Target: Cytochrome c domain-containing protein, from Bacteria

Target sequence: MKKNNMKYIITLVALVVLTSCGDSKKETKATTPIPKKEIKKTPLEASVARGREIYRENCVTCHMTSGKGVPGAFPPLNPSNWLTEKRTESIHAVKYGLKGPIEVNGQSYDNIMLSLGLENDEVVDVMNYTIQTWNSGDIVTLEEVEAVEK

Starting minibinder sequence: SKLEKVLEEAKEIVKEGKEMKRKIKDPEESLRKGLEFMKEKAKELTYFLIAARKERKEAERKGDKEALREIERLNKEHQGLFREAIDIALNP

This is the structural model for those sequences.
Amino acid sequence: MKKNNMKYIITLVALVVLTSCGDSKKETKATTPIPKKEIKKTPLEASVARGREIYRENCVTCHMTSGKGVPGAFPPLNPSNWLTEKRTESIHAVKYGLKGPIEVNGQSYDNIMLSLGLENDEVVDVMNYTIQTWNSGDIVTLEEVEAVEK
Amino acid sequence: SKLEKVLEEAKEIVKEGKEMKRKIKDPEESLRKGLEFMKEKAKELTYFLIAARKERKEAERKGDKEALREIERLNKEHQGLFREAIDIALNP
């Protein structure tokens, strides 16, 4: 019964508007939207969704819902040259905190960001959320986050 | 509760900030002191987030939906207080 292993078979990049795999399947490309009812989100989409909730619970107070931060006090994440160009340092900041002067998008910030005690899988998810939603970059993996040490 | 106590401390921080800013007439000094205030109080404001995270994980483990709703309510109130503290710090 390989057809009912939806989490293994249908990590698709394509969506099916209606489930028509039987009849319309001759149509061709797997670009047809996939019904969400039977198909799980891709691993990245699932990570981003979990990351959004982690962000809302832990990060929005300072960085705002929009990720724009607060000029002079809390740097932006939308967009952020740190998330695109200093990704390892950004992971380190989320895991262990950050203090002292930094420059984000050409602006200076000298405040403190304390570690909130996020677990490595939560760091993965919130990093994927901020990168995929407002920036650009490859998928953040658990291995990558685990490799960032104090 | 510990979260409620931390929330009350956040209210006092907002009051302290308002009193400090009321005494300063120079806009540049007001902004500088506001940023110093936020830097000094950031640890106390962050403590709520750490405590809430701990309680949320415990409530999730127990399946305690009422606790989760209360934590969410307190978190929203804290977000509002912190937003107010930011406004105090950054507006002359």
């Amino acid at each position: 019964m390989k057809k009912n292993n939806m989490k293994y078979i249908i990590t698709l990049v394509a969506l099916v508007v209606l489930t028509s795999c039987g009849d319309s399947k001759k149509e061709t490309k797997a670009t047809t939207p996939i019904p969400k009812k039977e198909i799980k989100k891709t691993p990245l989409e699932a990570s981003v969704a979990r990351g959004r909730e982690i962000y809302r619970e832990n990060c929005v107070t300072c960085h705002m819902t929009s990720g724009k931060g607060v000029p002079g006090a809390f740097p932006p994440l939308n967009p952020s040259n740190w998330l695109t160009e200093k990704r390892t340092e950004s992971i380190h900041a989320v895991k262990y905190g950050l203090k002292g002067p930094i420059e984000v998008n050409g602006q200076s910030y000298d405040n403190i960001m304390l570690s909130l005690g996020l677990e490595n899988d939560e760091v993965v998810d919130v990093m994927n959320y901020t990168i995929q939603t407002w920036n650009s970059g490859d998928i953040v993996t658990l291995e990558e986050v685990e490799a960032v040490e104090k | 509760s510990k979260l409620e106590k931390v929330l009350e401390e956040a209210k006092e921080i907002v009051k302290e900030g308002k009193e400090m800013k009321r005494k300063i007439k120079d806009p540049e000094e007001s902004l500088r002191k506001g940023l110093e205030f936020m830097k000094e109080k950031a640890k106390e404001l962050t403590y709520f987030l750490i405590a809430a995270r701990k309680e949320r994980k415990e409530a999730e483990r127990k399946g305690d939906k009422e606790a989760l709703r209360e934590i969410e309510r307190l978190n929203k109130e804290h977000q509002g207080l912190f937003r107010e503290a930011i406004d105090i710090a950054l507006n002359p």

None of these binders has been made or assayed, so every structure and binding effect here is a computed prediction.

## Candidate 1: K76R

K76R, on binder helix 3, is predicted to be harmless. The binder's Lys76 sits near the target's Arg56, another positive charge, while Arg76 has no lasting contact with the target. Ending that close approach brings no evident benefit, and the starting design remains the template, the best design so far on which each candidate is built.

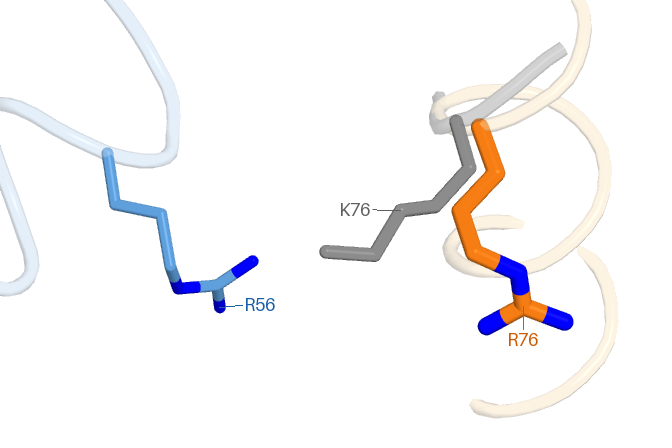
K76R and the target's Arg56, with the old side chain in gray, the new one in orange and the target residue in blue. The close-ups each come from a single predicted structure, whose polar contacts are dashed; the description keeps to bonds found in a majority of the models.

## Candidate 2: T46D, R56N, K57Y

Together, the helix 2 swaps T46D, R56N and K57Y give a large predicted loss. In the template, Thr46 grazes the target's Leu114, while binder Arg56 and Lys57 form salt bridges with target Glu57 and Glu122, respectively. The candidate cannot be placed reliably on the target, so its contacts are unknown. Removing those positive charges and putting a carboxylate beside a leucine could both be costly.

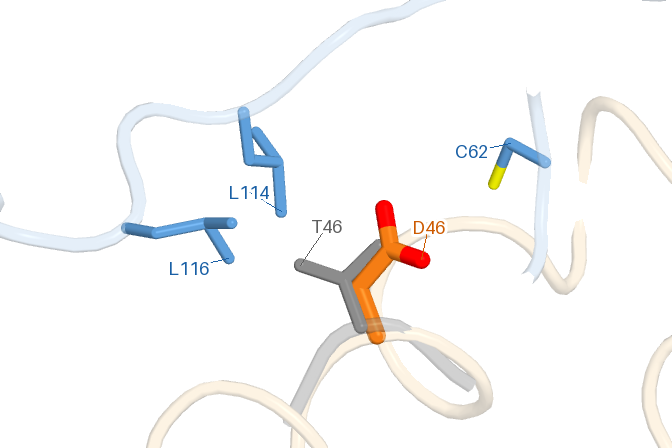
T46D with target Cys62, Leu114 and Leu116, the candidate overlaid on the template's pose.

## Candidate 3: E19K, R56K, F82N

The combination of E19K, R56K and F82N is disfavored by the calculation. Binder position 19, on helix 1, has no stable target contact in either form. Binder Lys56 only brushes the target's Glu57, where arginine made a salt bridge. On helix 3, Phe82 rests against target Thr61, Cys62 and Phe74, but the smaller, polar Asn82 keeps only Thr61. The binder also shifts, bringing its Leu49 against target Asn58 and breaking the bridge from its Lys57 to target Glu122. No single swap can be blamed.

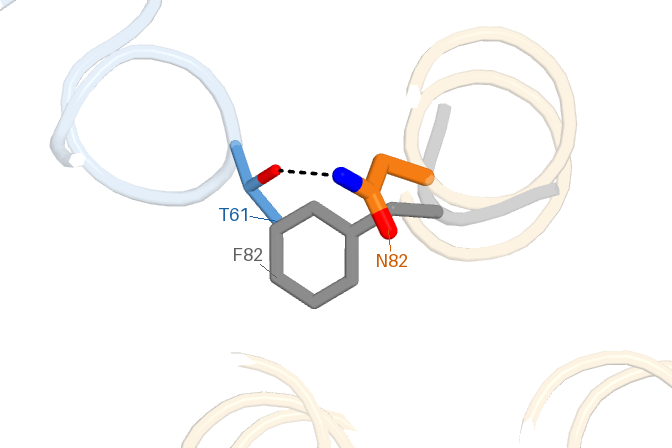
F82N and target Thr61, with the template overlaid on the candidate's pose.

## Candidate 4: A42T

A42T is predicted to boost binding. Ala42, on helix 2, hardly reaches the target's Asn111, whereas Thr42 settles against target Ile112, probably filling space that alanine leaves open. Binder Met38, Lys39 and Leu45 gain contacts with target Ala73, Ile112 and Thr61, respectively, although binder Ile86 and Leu90 come away from target Val70. This candidate becomes the template.

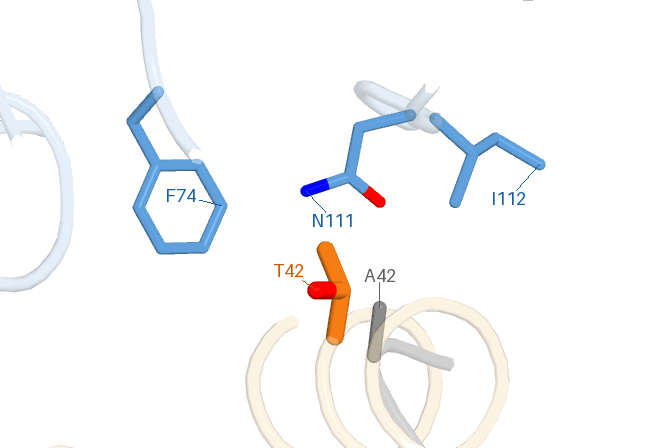
A42T with target Phe74, Asn111 and Ile112.

## Candidate 5: I86Y

I86Y is computed to be neutral. On helix 3, Ile86 touches the target's Phe74, and the larger tyrosine reaches Ala73 as well. Binder Arg53 adds a hydrogen bond to the backbone of target Leu116, but the contacts just gained by binder Met38, Lys39 and Leu45 disappear. These changes may offset one another, and the template keeps Ile86.

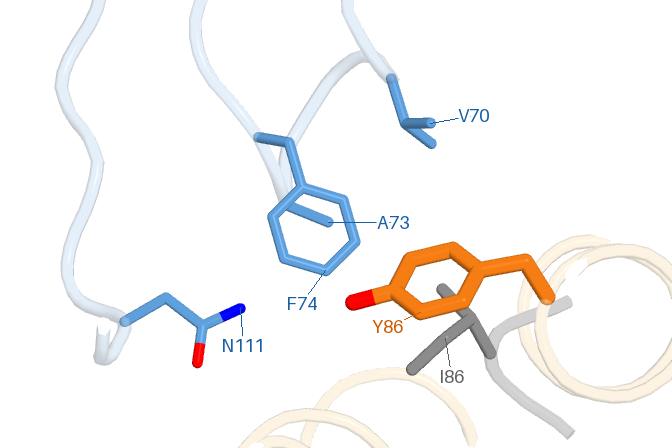
I86Y with target Val70, Ala73, Phe74 and Asn111.

## Candidate 6: M38L, R56K, N75R

M38L, R56K and N75R bring a predicted gain. On helix 2, Leu38 lies against the target's Phe74, where Met38 met Ala73 and Asn111, and binder Lys56 preserves the salt bridge to target Glu57. On helix 3, Asn75 had no regular partner, but the longer Arg75 reaches that same glutamate, which plausibly suits its positive charge.

Binder Lys39 and Arg53 also gain hydrogen bonds to the backbone of target Asp110 and Leu116, while binder Lys57 loses its bridge to target Glu122. The credit cannot be divided among the swaps, and all three pass into the new template.

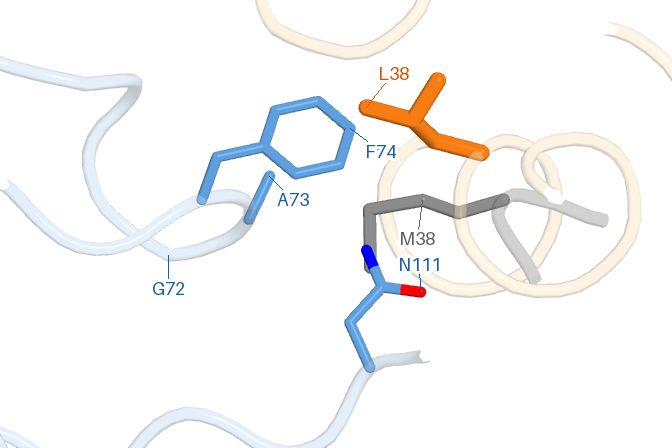
M38L with target Gly72, Ala73, Phe74 and Asn111.

## Candidate 7: L35A, R75M

Pairing L35A with R75M is predicted to diminish binding sharply. Leu35, on helix 2, skims the target's Gly72 and Ala73, and alanine falls short of them. The uncharged Met75 keeps only a faint contact with target Glu57. Binder Thr42 also leaves target Ile112, and binder Glu72 loses its salt bridge to target Arg56, although binder Lys57 regains target Glu122. Losing the positive charge beside Glu57 is one plausible cause, and neither swap is kept.

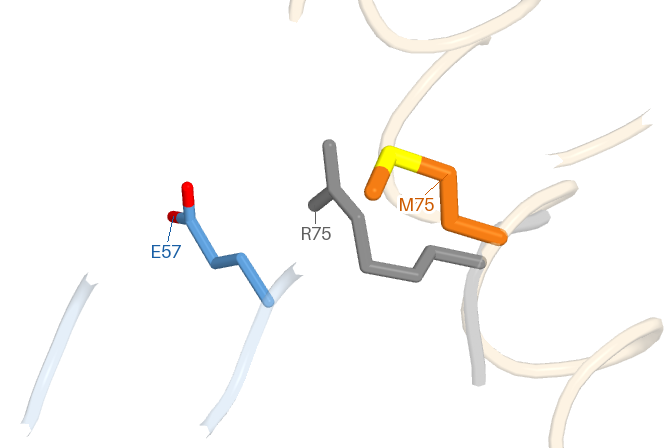
R75M and target Glu57.

## Candidate 8: T42I

T42I leaves predicted binding about the same. Both side chains sit against the target's Phe74 and Ile112, suggesting that their shared branched shape matters more than threonine's hydroxyl. Binder Lys43 picks up target Ile112, while binder Lys39 loses its hydrogen bond to target Asp110. The template retains Thr42.

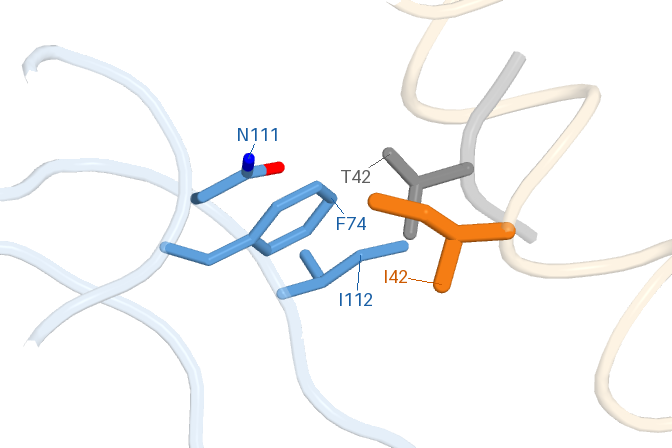
T42I with target Phe74, Asn111 and Ile112.

## Candidate 9: K43E, R53K, E72K

The set K43E, R53K and E72K is computed to be unfavorable. On helix 2, Glu43 still touches the target's Leu114 and adds Ile112. Lys53 keeps the salt bridge to target Glu122 but lacks arginine's hydrogen bonds to the backbone of Leu116 and Gly117. On helix 3, reversing the charge of Glu72 removes its bridge to target Arg56. Either loss of polar contacts could contribute, and the template stands.

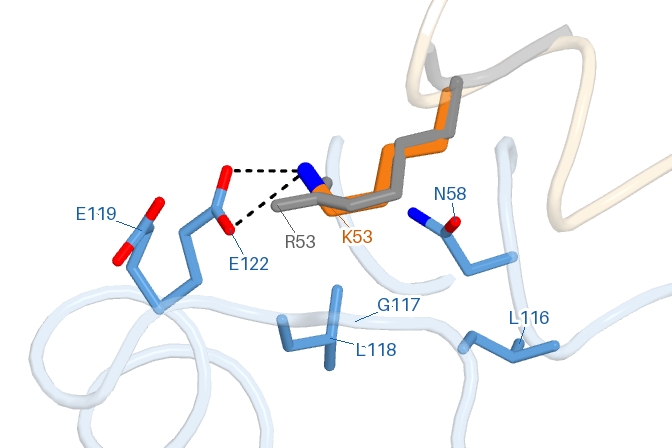
R53K with target Asn58, Leu116, Gly117, Leu118, Glu119 and Glu122.

## Candidate 10: L90F

L90F yields neither a predicted gain nor a loss. Near the end of helix 3, Leu90 leans on the target's Val70, while Phe90 meets Ala73 instead. This looks like an even trade of nonpolar contacts, and the swap is not carried forward.

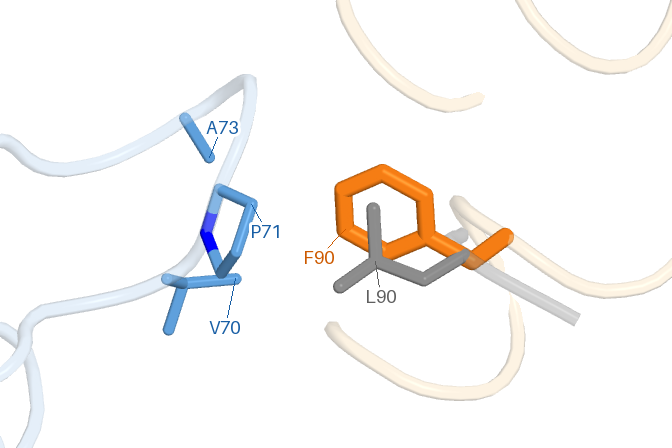
L90F with target Val70, Pro71 and Ala73.

## Candidate 11: F82A, L90M

F82A with L90M is favored by the calculation. Ala82 gives up the phenylalanine ring's contacts with target Thr61, Cys62 and Phe74, apart from a light touch on Thr61. The flexible Met90 stays on target Val70. Over on helix 2, Leu35 and Leu38 now meet target Ala73, and Lys43 meets target Ile112. Removing the bulky ring may let that helix seat more closely, though neither swap is tried alone. Both enter the template.

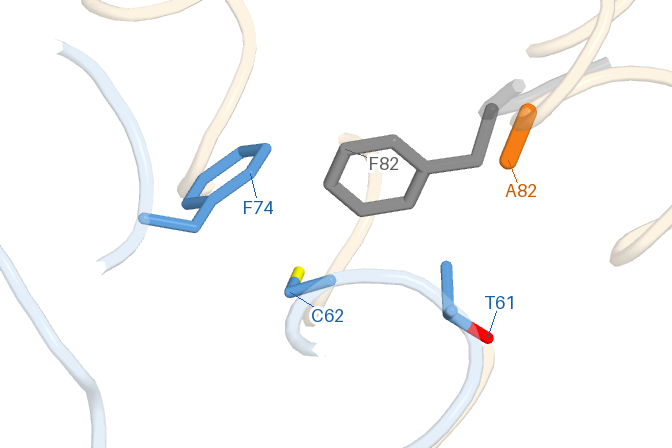
F82A with target Thr61, Cys62 and Phe74.

## Candidate 12: K39H

The helix 2 swap K39H is predicted to be harmless. Lysine donates a hydrogen bond to the backbone of target Asp110, histidine bonds to that of target Gly72, and both touch target Asn111. One backbone partner seems to serve as well as the other, and Lys39 stays.

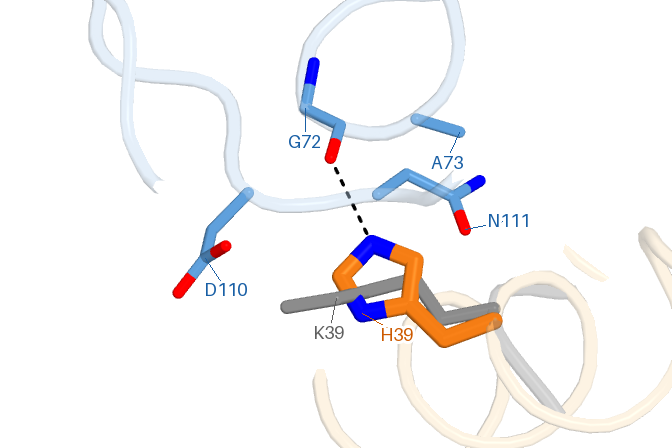
K39H with target Gly72, Ala73, Asp110 and Asn111.

## Candidate 13: T46V, R53V, I86Y

T46V, R53V and I86Y add up to a predicted loss. Val46 touches the target's Leu114 just as threonine does. Val53, short and uncharged, loses arginine's salt bridge to target Glu122 and its hydrogen bond to the Gly117 backbone, and only grazes Leu118. Tyr86 keeps target Val70 and Phe74, adds Thr61 and Met64, and bonds to the Thr61 backbone. Since I86Y alone is neutral on an earlier template, R53V is the likeliest cause. The template is unchanged.

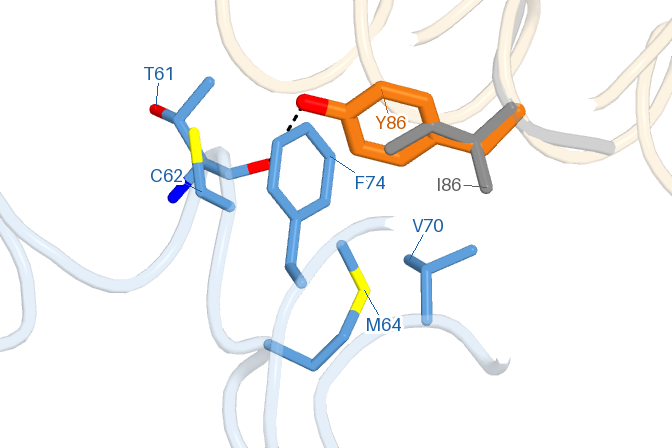
I86Y with target Thr61, Cys62, Met64, Val70 and Phe74.

## Candidate 14: K43M, L49Q, R53E

Combining K43M, L49Q and R53E, all on helix 2, is predicted to be harmful. Met43 retains lysine's contacts with target Ile112 and Leu114, and Gln49, like leucine, only skirts the target. Glu53, however, forfeits arginine's contacts and puts a negative charge near the target's Glu57 and Glu122. That reversal probably accounts for much of the loss, and the candidate is dropped.

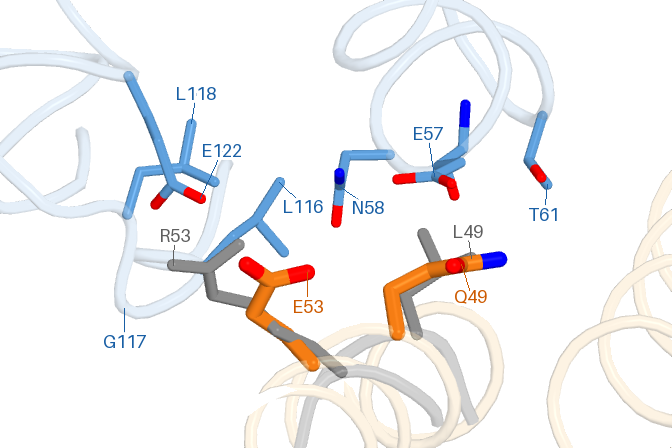
R53E and L49Q with target Glu57, Asn58, Thr61, Leu116, Gly117, Leu118 and Glu122.

## Candidate 15: L35A, I50F

L35A and I50F together are computed to be neutral. Ala35 keeps the target's Gly72 but loses Ala73, and Phe50, further along helix 2, takes isoleucine's place against target Leu116. Target Phe74 gains binder Leu38 as a partner and loses binder Ile86. The tolerance of L35A here points toward R75M as the trouble in candidate 7, although the template and accompanying swap differ. Neither swap is adopted.

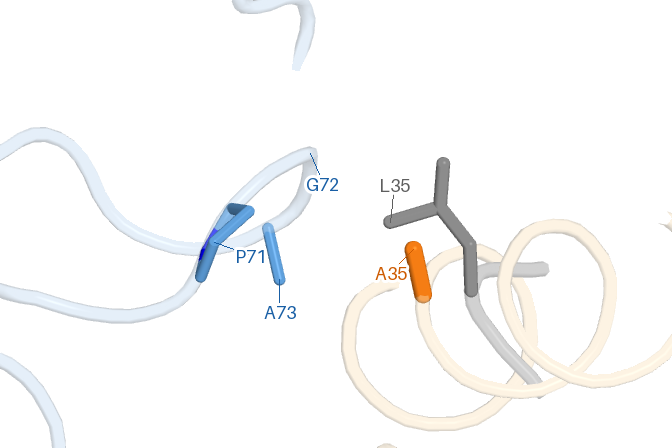
L35A with target Pro71, Gly72 and Ala73.

## Candidate 16: K39N, K57N, R75Y

K39N, K57N and R75Y are, as a group, strongly disfavored by the calculation. Asn39 still touches the target's Asn111 but no longer bonds to the Asp110 backbone. Binder Asn57 loses the salt bridge that lysine makes with target Glu119 in this template. Tyr75 stays against target Glu57 and hydrogen bonds to the backbone of target Arg56 and Glu57. Binder Leu38 and Thr42 also part from target Ala73 and Phe74. Each swap removes a positive charge near an acidic target residue, which may outweigh the new bonds.

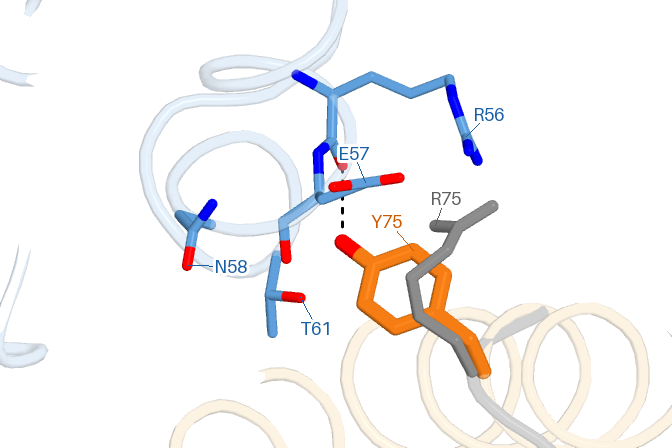
R75Y with target Arg56, Glu57, Asn58 and Thr61.

## The overall best design

Candidate 11 is the best of the series, a large predicted gain over the start with a confidently modelled interface. It carries M38L, A42T, R56K, N75R, F82A and L90M.

Final sequence: SKLEKVLEEAKEIVKEGKEMKRKIKDPEESLRKGLEFLKEKTKELTYFLIAARKEKKEAERKGDKEALREIERLRKEHQGLAREAIDIAMNP

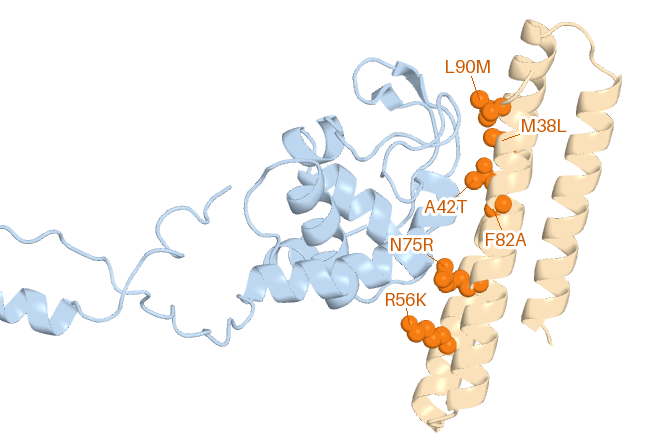
The whole final complex, with the target in pale blue, the binder in pale orange and side chains that differ from the start as orange spheres.

## What this target wants from a binder

The predictions favor a binder whose helix 2 lies closely along the target's loops. Binder Leu35 and Leu38 meet target Ala73, while binder Lys43, Thr46, Tyr47 and Ile50 cover the nonpolar stretch of target Ile112, Leu114 and Leu116. Binder position 42 has the most direct evidence: threonine is favored over alanine, and the similarly branched isoleucine does about as well.

They also favor positive side chains facing the target's glutamates. Binder Arg53 combines a salt bridge to Glu122 with backbone hydrogen bonding, and candidates with lysine, valine or glutamate there all show predicted losses, though always alongside other swaps. Binder Lys56 and Arg75 flank target Glu57, and binder Lys57 pairs with target Glu119. The target's Arg56 has an acidic partner in binder Glu72.

On helix 3, nonpolar side chains at positions 86 and 90 suit the patch around target Val70 and Phe74. Aromatic replacements there bring no predicted gain, and position 82 needs no ring, at least alongside Met90. The changes to avoid, by these predictions, are replacing binder Arg53 and stripping positive charge from binder positions 56, 57 and 75, where every candidate with a large loss gives up some of that charge.